# Replacements in a helical minibinder against GpW

The most distinctive residue at this site on the GpW protein is its only proline, a rigid, nonpolar ring just ahead of an arginine-rich tail. The binder is a 90-residue minibinder with two helices. All structures and binding outcomes here come from computational prediction, and none is measured.

Target sequence: MAYTAADLARIQSAIAKGELEVQYADRKVRYRSIAELREAQTEIVRALDRANPRSRVFRLRHGGKGVR

Starting binder: HLLKDLNAIIILINLNIDYVKKKINDFLEDVKEIVREILNASKEEKEILIRLLEELIRDNIEFFTEVIEQMLSVIIEELEKFIEKVKAAQ

Here is the predicted structure of the unmutated complex.
């Protein structure tokens, strides 16, 4: 399941408002607790970081060869 | 309560700015490292590294543009909701 920067902004808005319900683009999700909400935020950040070109470039440069 | 809603939007904006700033700084560090390698490379190695640098820049600009557009879209939605609340309070 791919996450977007809009998803991050939406969950951040819910956290800022103190709300457990987040309206994503296609669906509304109600979380059971603040802890679950923060876990979802962390998952979204991780997904965006994996999509970041820096991760792909780093792997290509350090493809298990050379010391630098 | 309207003031509280506005403050939440300000917090949202600042969080989005912080995320983008960190990622741009990471990108600039990568660019600096590649440029250092280019300056020390042979002619053939330079051509390869310059292509890598061009791809890195293009990919990151595309990533940042997409991220910023998506974040602004949400911020605009929140501002439009806030304006509707202000109108309803009249």
């Amino acid at each position: 399941m791919a996450y977007t920067a809009a998803d991050l902004a939406r969950i951040q808005s819910a956290i800022a408002k103190g709300e457990l319900e987040v309206q994503y683009a296609d669906r509304k999700v109600r979380y059971r607790s603040i802890a679950e909400l923060r876990e979802a935020q962390t998952e979204i950040v991780r997904a965006l970081d994996r999509a970041n070109p820096r991760s792909r470039v780093f792997r290509l440069r350090h493809g298990g060869k050379g010391v630098r | 309560h309207l003031l509280k809603d506005l403050n939440a939007i300000i917090i949202l904006i600042n969080l989005n700015i912080d995320y983008v700033k960190k990622k741009i700084n990471d990108f600039l560090e990568d660019v600096k490292e590649i440029v250092r390698e280019i300056l020390n490379a042979s002619k053939e190695e330079k051509e390869i590294l310059i292509r890598l640098l061009e791809e890195l820049i293009r990919d990151n600009i595309e990533f940042f543009t997409e991220v910023i557009e998506q974040m602004l879209s949400v911020i605009i939605e929140e501002l439009e909701k806030f304006i509707e609340k202000v109108k309803a309070a009249q």

Each design is made from the best design so far and compared with it. Replacements are always in the binder.

## Phenylalanine 63 to valine

Changing phenylalanine 63 to valine leaves the binder's predicted hold on the target about as it was. On helix 2, Phe63 rests against the target's Asn52 and Pro53, whereas the smaller valine only grazes Asn52. The ring seems dispensable in this setting, but nothing is gained, so the starting design stays.

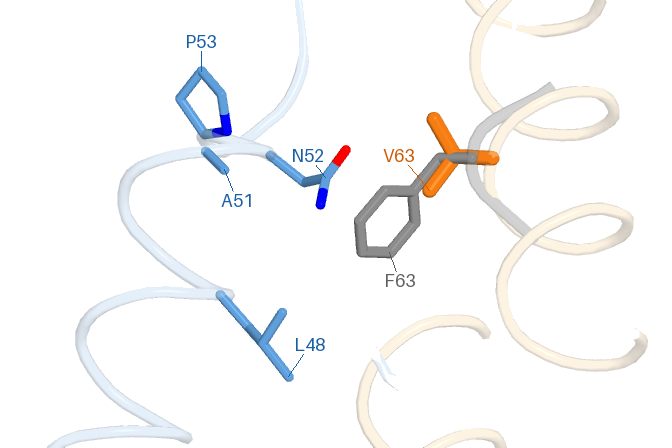
Phenylalanine 63 to valine, with the old side chain gray, the new one orange, and target Leu48, Ala51, Asn52 and Pro53 blue. Throughout, dashed lines are the polar contacts of just the one model drawn; some don't hold up in repeat predictions, and the text doesn't count them.

## Alanine 8 to serine, leucine 15 to methionine

With alanine 8 changed to serine and leucine 15 to methionine, the modelled interaction is reinforced. Both sit on helix 1. Ala8 touches target Ala16 and Lys17; serine keeps the Ala16 contact and adds a hydrogen bond to its backbone. Met15 lies against target Gln12, as leucine does. The new hydrogen bond may help, though the two effects cannot be separated. Both replacements are carried forward.

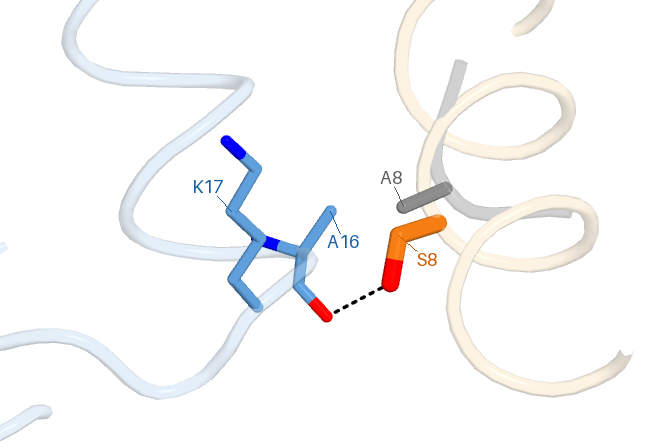
Alanine 8 to serine, beside target Ala16 and Lys17.

## Asparagine 60 to serine

Swapping asparagine 60 to serine is expected to make a much stronger binder. Asn60, on helix 2, sits against target Pro53, which serine hardly reaches. Elsewhere, binder Ile34 gains contact with target Arg61. A smaller side chain beside the proline may let the two proteins settle together more comfortably. Ser60 is kept.

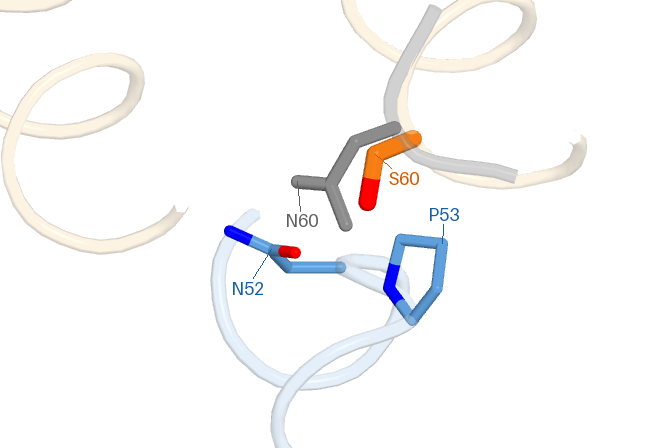
Asparagine 60 to serine, near target Asn52 and Pro53.

## Aspartate 26 to leucine, phenylalanine 63 to arginine

Against the best design so far, aspartate 26 to leucine with phenylalanine 63 to arginine is predicted to be far weaker. On helix 1, Asp26 lies against target Arg54, which leucine only brushes. Phe63 covers target Ala51, Asn52 and Pro53, but arginine retains just Pro53. Binder Met71 gains target Ala5, while contacts with target Leu60 and Arg61 are lost. Removing an acid and adding a base probably suits this positively charged region poorly. Neither is kept.

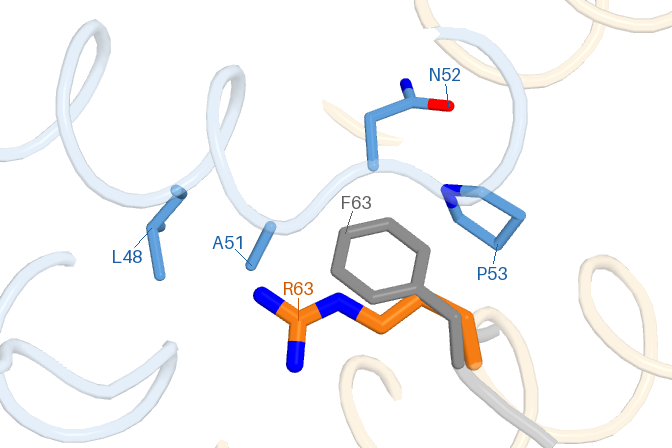
Phenylalanine 63 to arginine, with target Leu48, Ala51, Asn52 and Pro53.

## Isoleucine 48 to lysine

Changing isoleucine 48 to lysine leaves the computed grip essentially unchanged. Ile48, on helix 2, has no lasting contact with the target, and lysine merely skims target Leu60, as befits a position at the margin of the interface. The replacement is not adopted here.

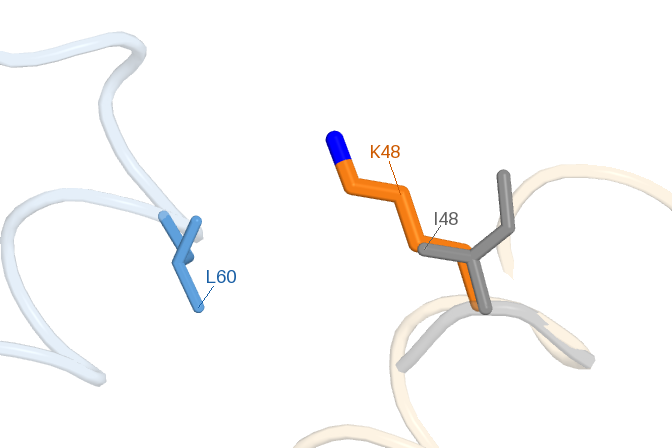
Isoleucine 48 to lysine, near target Leu60.

## Lysine 23 to phenylalanine, glutamate 33 to threonine

With lysine 23 changed to phenylalanine and glutamate 33 to threonine, the predicted interaction is undermined. Both helix 1 residues give up salt bridges, Lys23 to target Asp49 and Glu33 to target Arg61. Phenylalanine leans on target Asn52 instead, and threonine scarcely reaches Arg61. Binder Gln70 also loses its hydrogen bond to the backbone of target Ala6. The new ring apparently cannot repay these polar losses, and the pair is dropped.

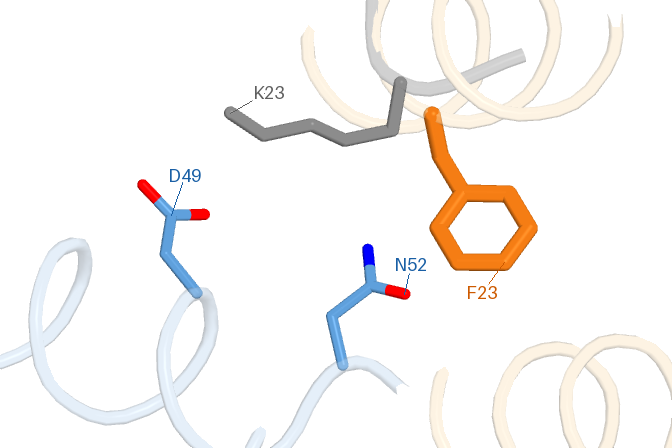
Lysine 23 to phenylalanine, beside target Asp49 and Asn52.

## Leucine 52 to arginine, leucine 56 to valine

Swapping leucine 52 to arginine and leucine 56 to valine is expected to give a much weaker binder. These helix 2 leucines meet the target's tail, Leu52 at Leu60 and Arg61, and Leu56 at Arg54 and Val57. The new arginine shifts to target His62, and valine makes no stable contact. Binder Glu33, Ile34 and Glu37 all lose target Arg61. The leucines plausibly hold the tail where those residues can reach it, and both stay.

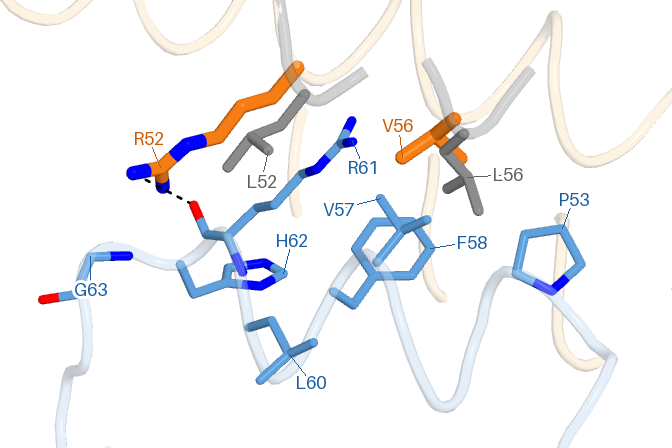
Leucine 52 to arginine and leucine 56 to valine, with target residues including Val57, Leu60, Arg61 and His62.

## Leucine 56 to arginine, aspartate 59 to isoleucine

Compared with the best design so far, leucine 56 to arginine plus aspartate 59 to isoleucine is far weaker in predicted binding. Position 56 trades its contacts with target Arg54 and Val57 for a hydrogen bond to target Asn52. Binder Asp59 touches target Pro53 and forms a salt bridge with target Arg56, while isoleucine only grazes Asn52 and Arg56. Contacts with target Arg61 and Ala51 also go, although binder Ile34 picks up Val57. Poorer charge matching and lost nonpolar contact are both likely costs. The pair is discarded.

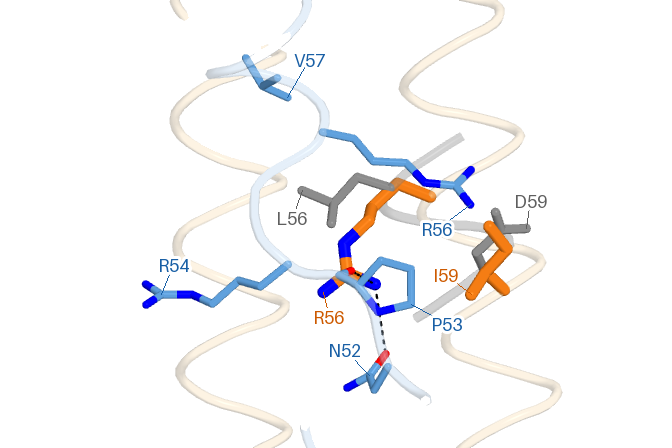
Leucine 56 to arginine and aspartate 59 to isoleucine, with target Asn52, Pro53, Arg54, Arg56 and Val57.

## Lysine 23 to leucine, lysine 43 to glutamate

Changing lysine 23 to leucine and lysine 43 to glutamate leaves the modelled hold tighter. Leu23 gives up the salt bridge to target Asp49 and lightly touches target Asn52. Position 43, on helix 2, has no steady partner before or after. Meanwhile, binder Met71 gains target Ala5 and Leu8. The local contacts do not explain the gain, but a more negative binder may suit this arginine-rich target. Both replacements are carried forward.

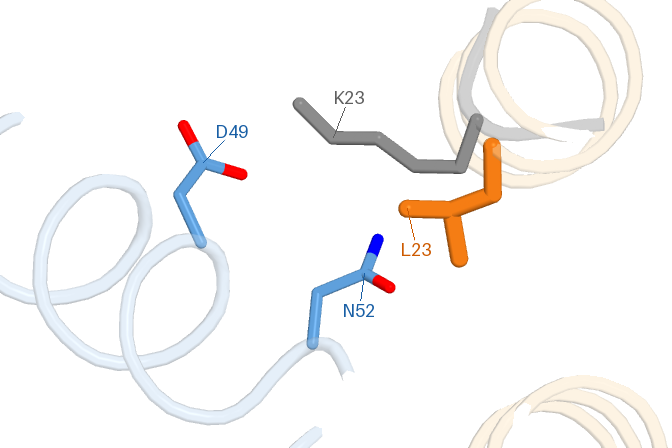
Lysine 23 to leucine, beside target Asp49 and Asn52.

## Aspartate 59 to threonine, phenylalanine 63 to valine

With aspartate 59 changed to threonine and phenylalanine 63 to valine, the computed interaction is badly undermined. Thr59 keeps target Pro53 but loses the salt bridge to target Arg56. Val63 keeps target Asn52 and Pro53 but loses Ala51. Despite gains elsewhere, contacts with target Val57, Leu60 and Arg61 disappear. Val63 alone is neutral in the starting design, which casts suspicion on the missing aspartate, although the surrounding sequence now differs. Neither is kept.

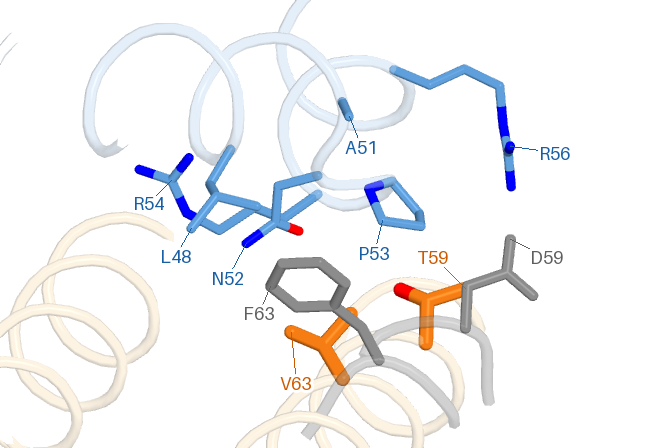
Aspartate 59 to threonine and phenylalanine 63 to valine, with target residues including Ala51, Asn52, Pro53 and Arg56.

## Lysine 22 to histidine, serine 60 to valine

Swapping lysine 22 to histidine and serine 60 to valine is predicted to make a weaker binder. On helix 1, histidine turns a faint contact with target Asp49 into a hydrogen bond. Val60 meets target Arg54, where serine just brushes Pro53. Other hydrogen bonds come and go, and binder Ile34 and Leu52 lose target Arg61. This fits a preference for a very small residue at 60, though histidine may share the blame. Both replacements are dropped.

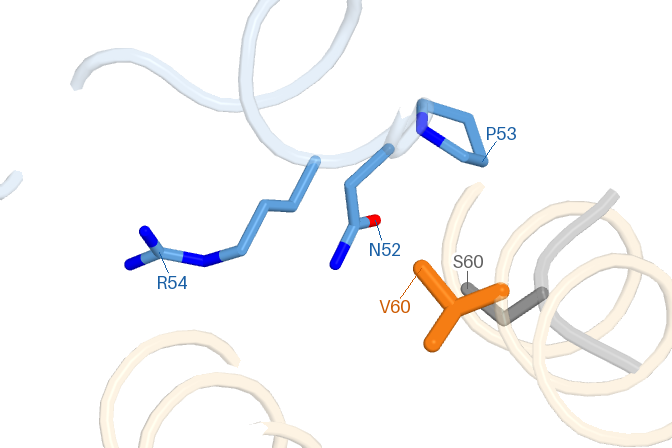
Serine 60 to valine, near target Asn52, Pro53 and Arg54.

## Asparagine 16 to valine, isoleucine 48 to lysine

Against the best design so far, asparagine 16 to valine with isoleucine 48 to lysine comes out stronger in the prediction. Asn16, on helix 1, grazes target Ala9 and Gln12, and valine grazes only Gln12. Lys48 again skims target Leu60. Binder Ser8 gains target Lys17, and binder Met71 gains Ala9. Since Lys48 alone is neutral in an earlier setting, valine is the likelier contributor, perhaps by adjusting how the helices sit. Both are carried forward.

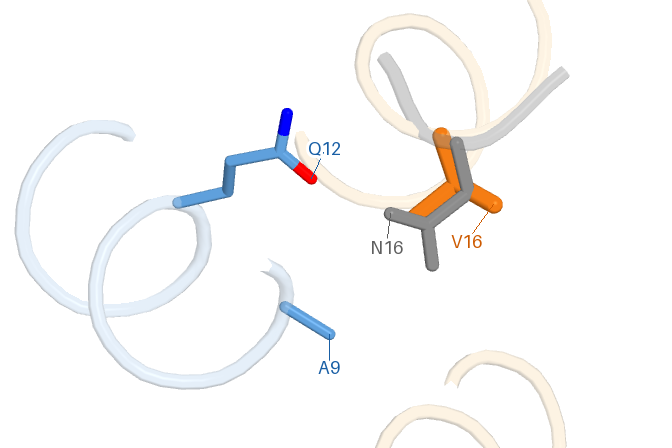
Asparagine 16 to valine, near target Ala9 and Gln12.

## Methionine 15 to isoleucine, valine 74 to tryptophan

Changing methionine 15 to isoleucine and valine 74 to tryptophan leaves the predicted hold far looser. Met15 reaches target Gln12 and Ile15, but its replacement reaches only Gln12. On helix 2, Val74 fits against target Ala6, Ala9 and Arg10, and tryptophan loses Ala6. Binder Ser8, Ile11 and Leu12 also shed contacts. A bulky ring against these small alanines may prop the helices apart, and the shorter reach at 15 could add to the cost. Neither is kept.

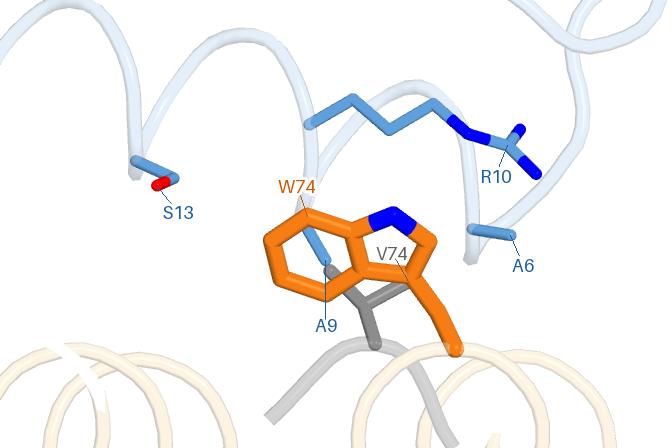
Valine 74 to tryptophan, with target Ala6, Ala9, Arg10 and Ser13.

## Aspartate 59 to tyrosine

With aspartate 59 changed to tyrosine, the modelled interaction is severely undermined. Asp59 rests on target Pro53 and pairs with target Arg56. The variant cannot be placed reliably on the target, so its contacts are unknown. Lost charge, added bulk or both could be responsible. Asp59 stays.

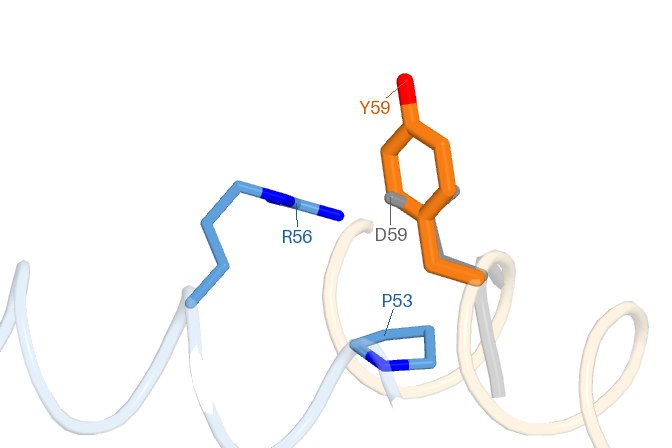
Aspartate 59 to tyrosine, laid onto the earlier design's pose beside target Pro53 and Arg56.

## Leucine 12 to asparagine, valine 74 to isoleucine

Swapping leucine 12 to asparagine and valine 74 to isoleucine is expected to give about as good a binder. On helix 1, Asn12 keeps leucine's contacts with target Gln12 and Ser13, and adds hydrogen bonds to Gln12 and the backbone of target Ala9. Ile74 has the same partners as valine. Binder Met15 loses target Ile15, and binder Glu78 exchanges its salt bridge with target Lys17 for a hydrogen bond to Ser13. Gains and losses seem to cancel, and the pair is not adopted.

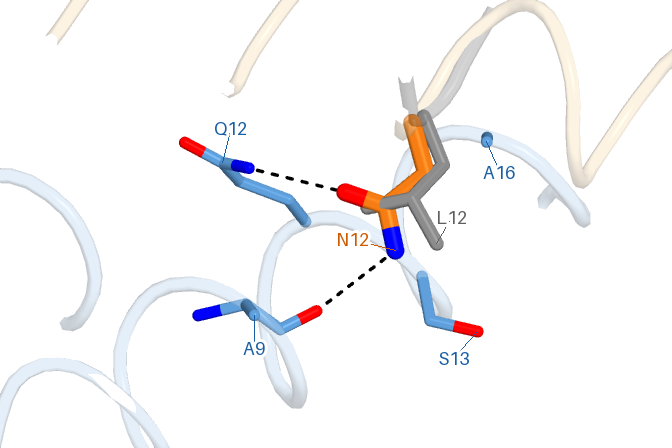
Leucine 12 to asparagine, with target Ala9, Gln12, Ser13 and Ala16.

## Serine 8 to glutamate

Compared with the best design so far, serine 8 to glutamate is roughly equivalent in predicted binding. Either side chain lies against target Lys17, and glutamate forms no salt bridge despite the opposite charges. Ser8 stays.

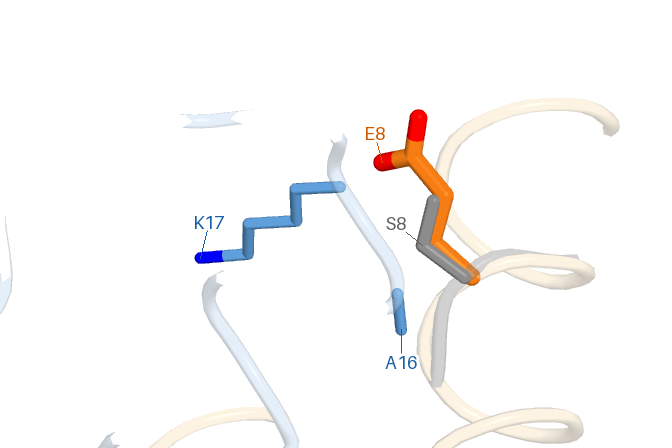
Serine 8 to glutamate, beside target Ala16 and Lys17.

## The overall best design and what GpW wants

The overall best is the design that adds Val16 and Lys48 to the previously retained Ser8, Met15, Leu23, Glu43 and Ser60. It is predicted to bind far better than the start, and its interface is modelled with confidence.

Final binder: HLLKDLNSIIILINMVIDYVKKLINDFLEDVKEIVREILNASEEEKEKLIRLLEELIRDSIEFFTEVIEQMLSVIIEELEKFIEKVKAAQ

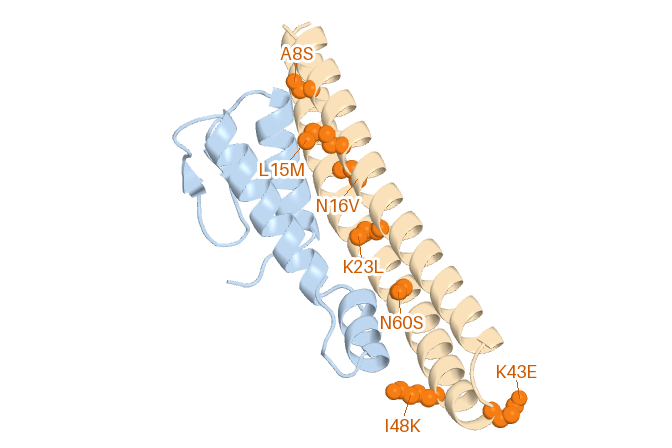
The final complex, with the target pale blue, the binder pale orange and the side chains that differ from the start as orange spheres.

Along the target's tail, the predictions favor acids combined with nonpolar side chains. Binder Asp26 and Asp30 pair with target Arg54, Glu55 and Asp59 with target Arg56, and Glu37 with target Arg61. Binder Leu52 and Leu56 cover target Leu60 and Val57. Beside target Pro53, single replacements give the clearest guidance: keep aspartate at 59 and a small serine at 60. Binder Phe63 also covers the proline, though valine is tolerated there in the starting design.

Against the target's first helix, the predictions favor mostly nonpolar residues of moderate size, such as binder Ile11, Met15, Met71 and Val74. There is some freedom here, with glutamate tolerated at 8, and asparagine at 12 together with isoleucine at 74.

The designs to avoid put arginine at binder position 52, 56 or 63, remove the acid at 59, or put tryptophan at 74, although the arginine and tryptophan evidence comes entirely from paired replacements. An added hydrogen bond does not guarantee better predicted binding, especially when contacts with the target's tail are lost along the way.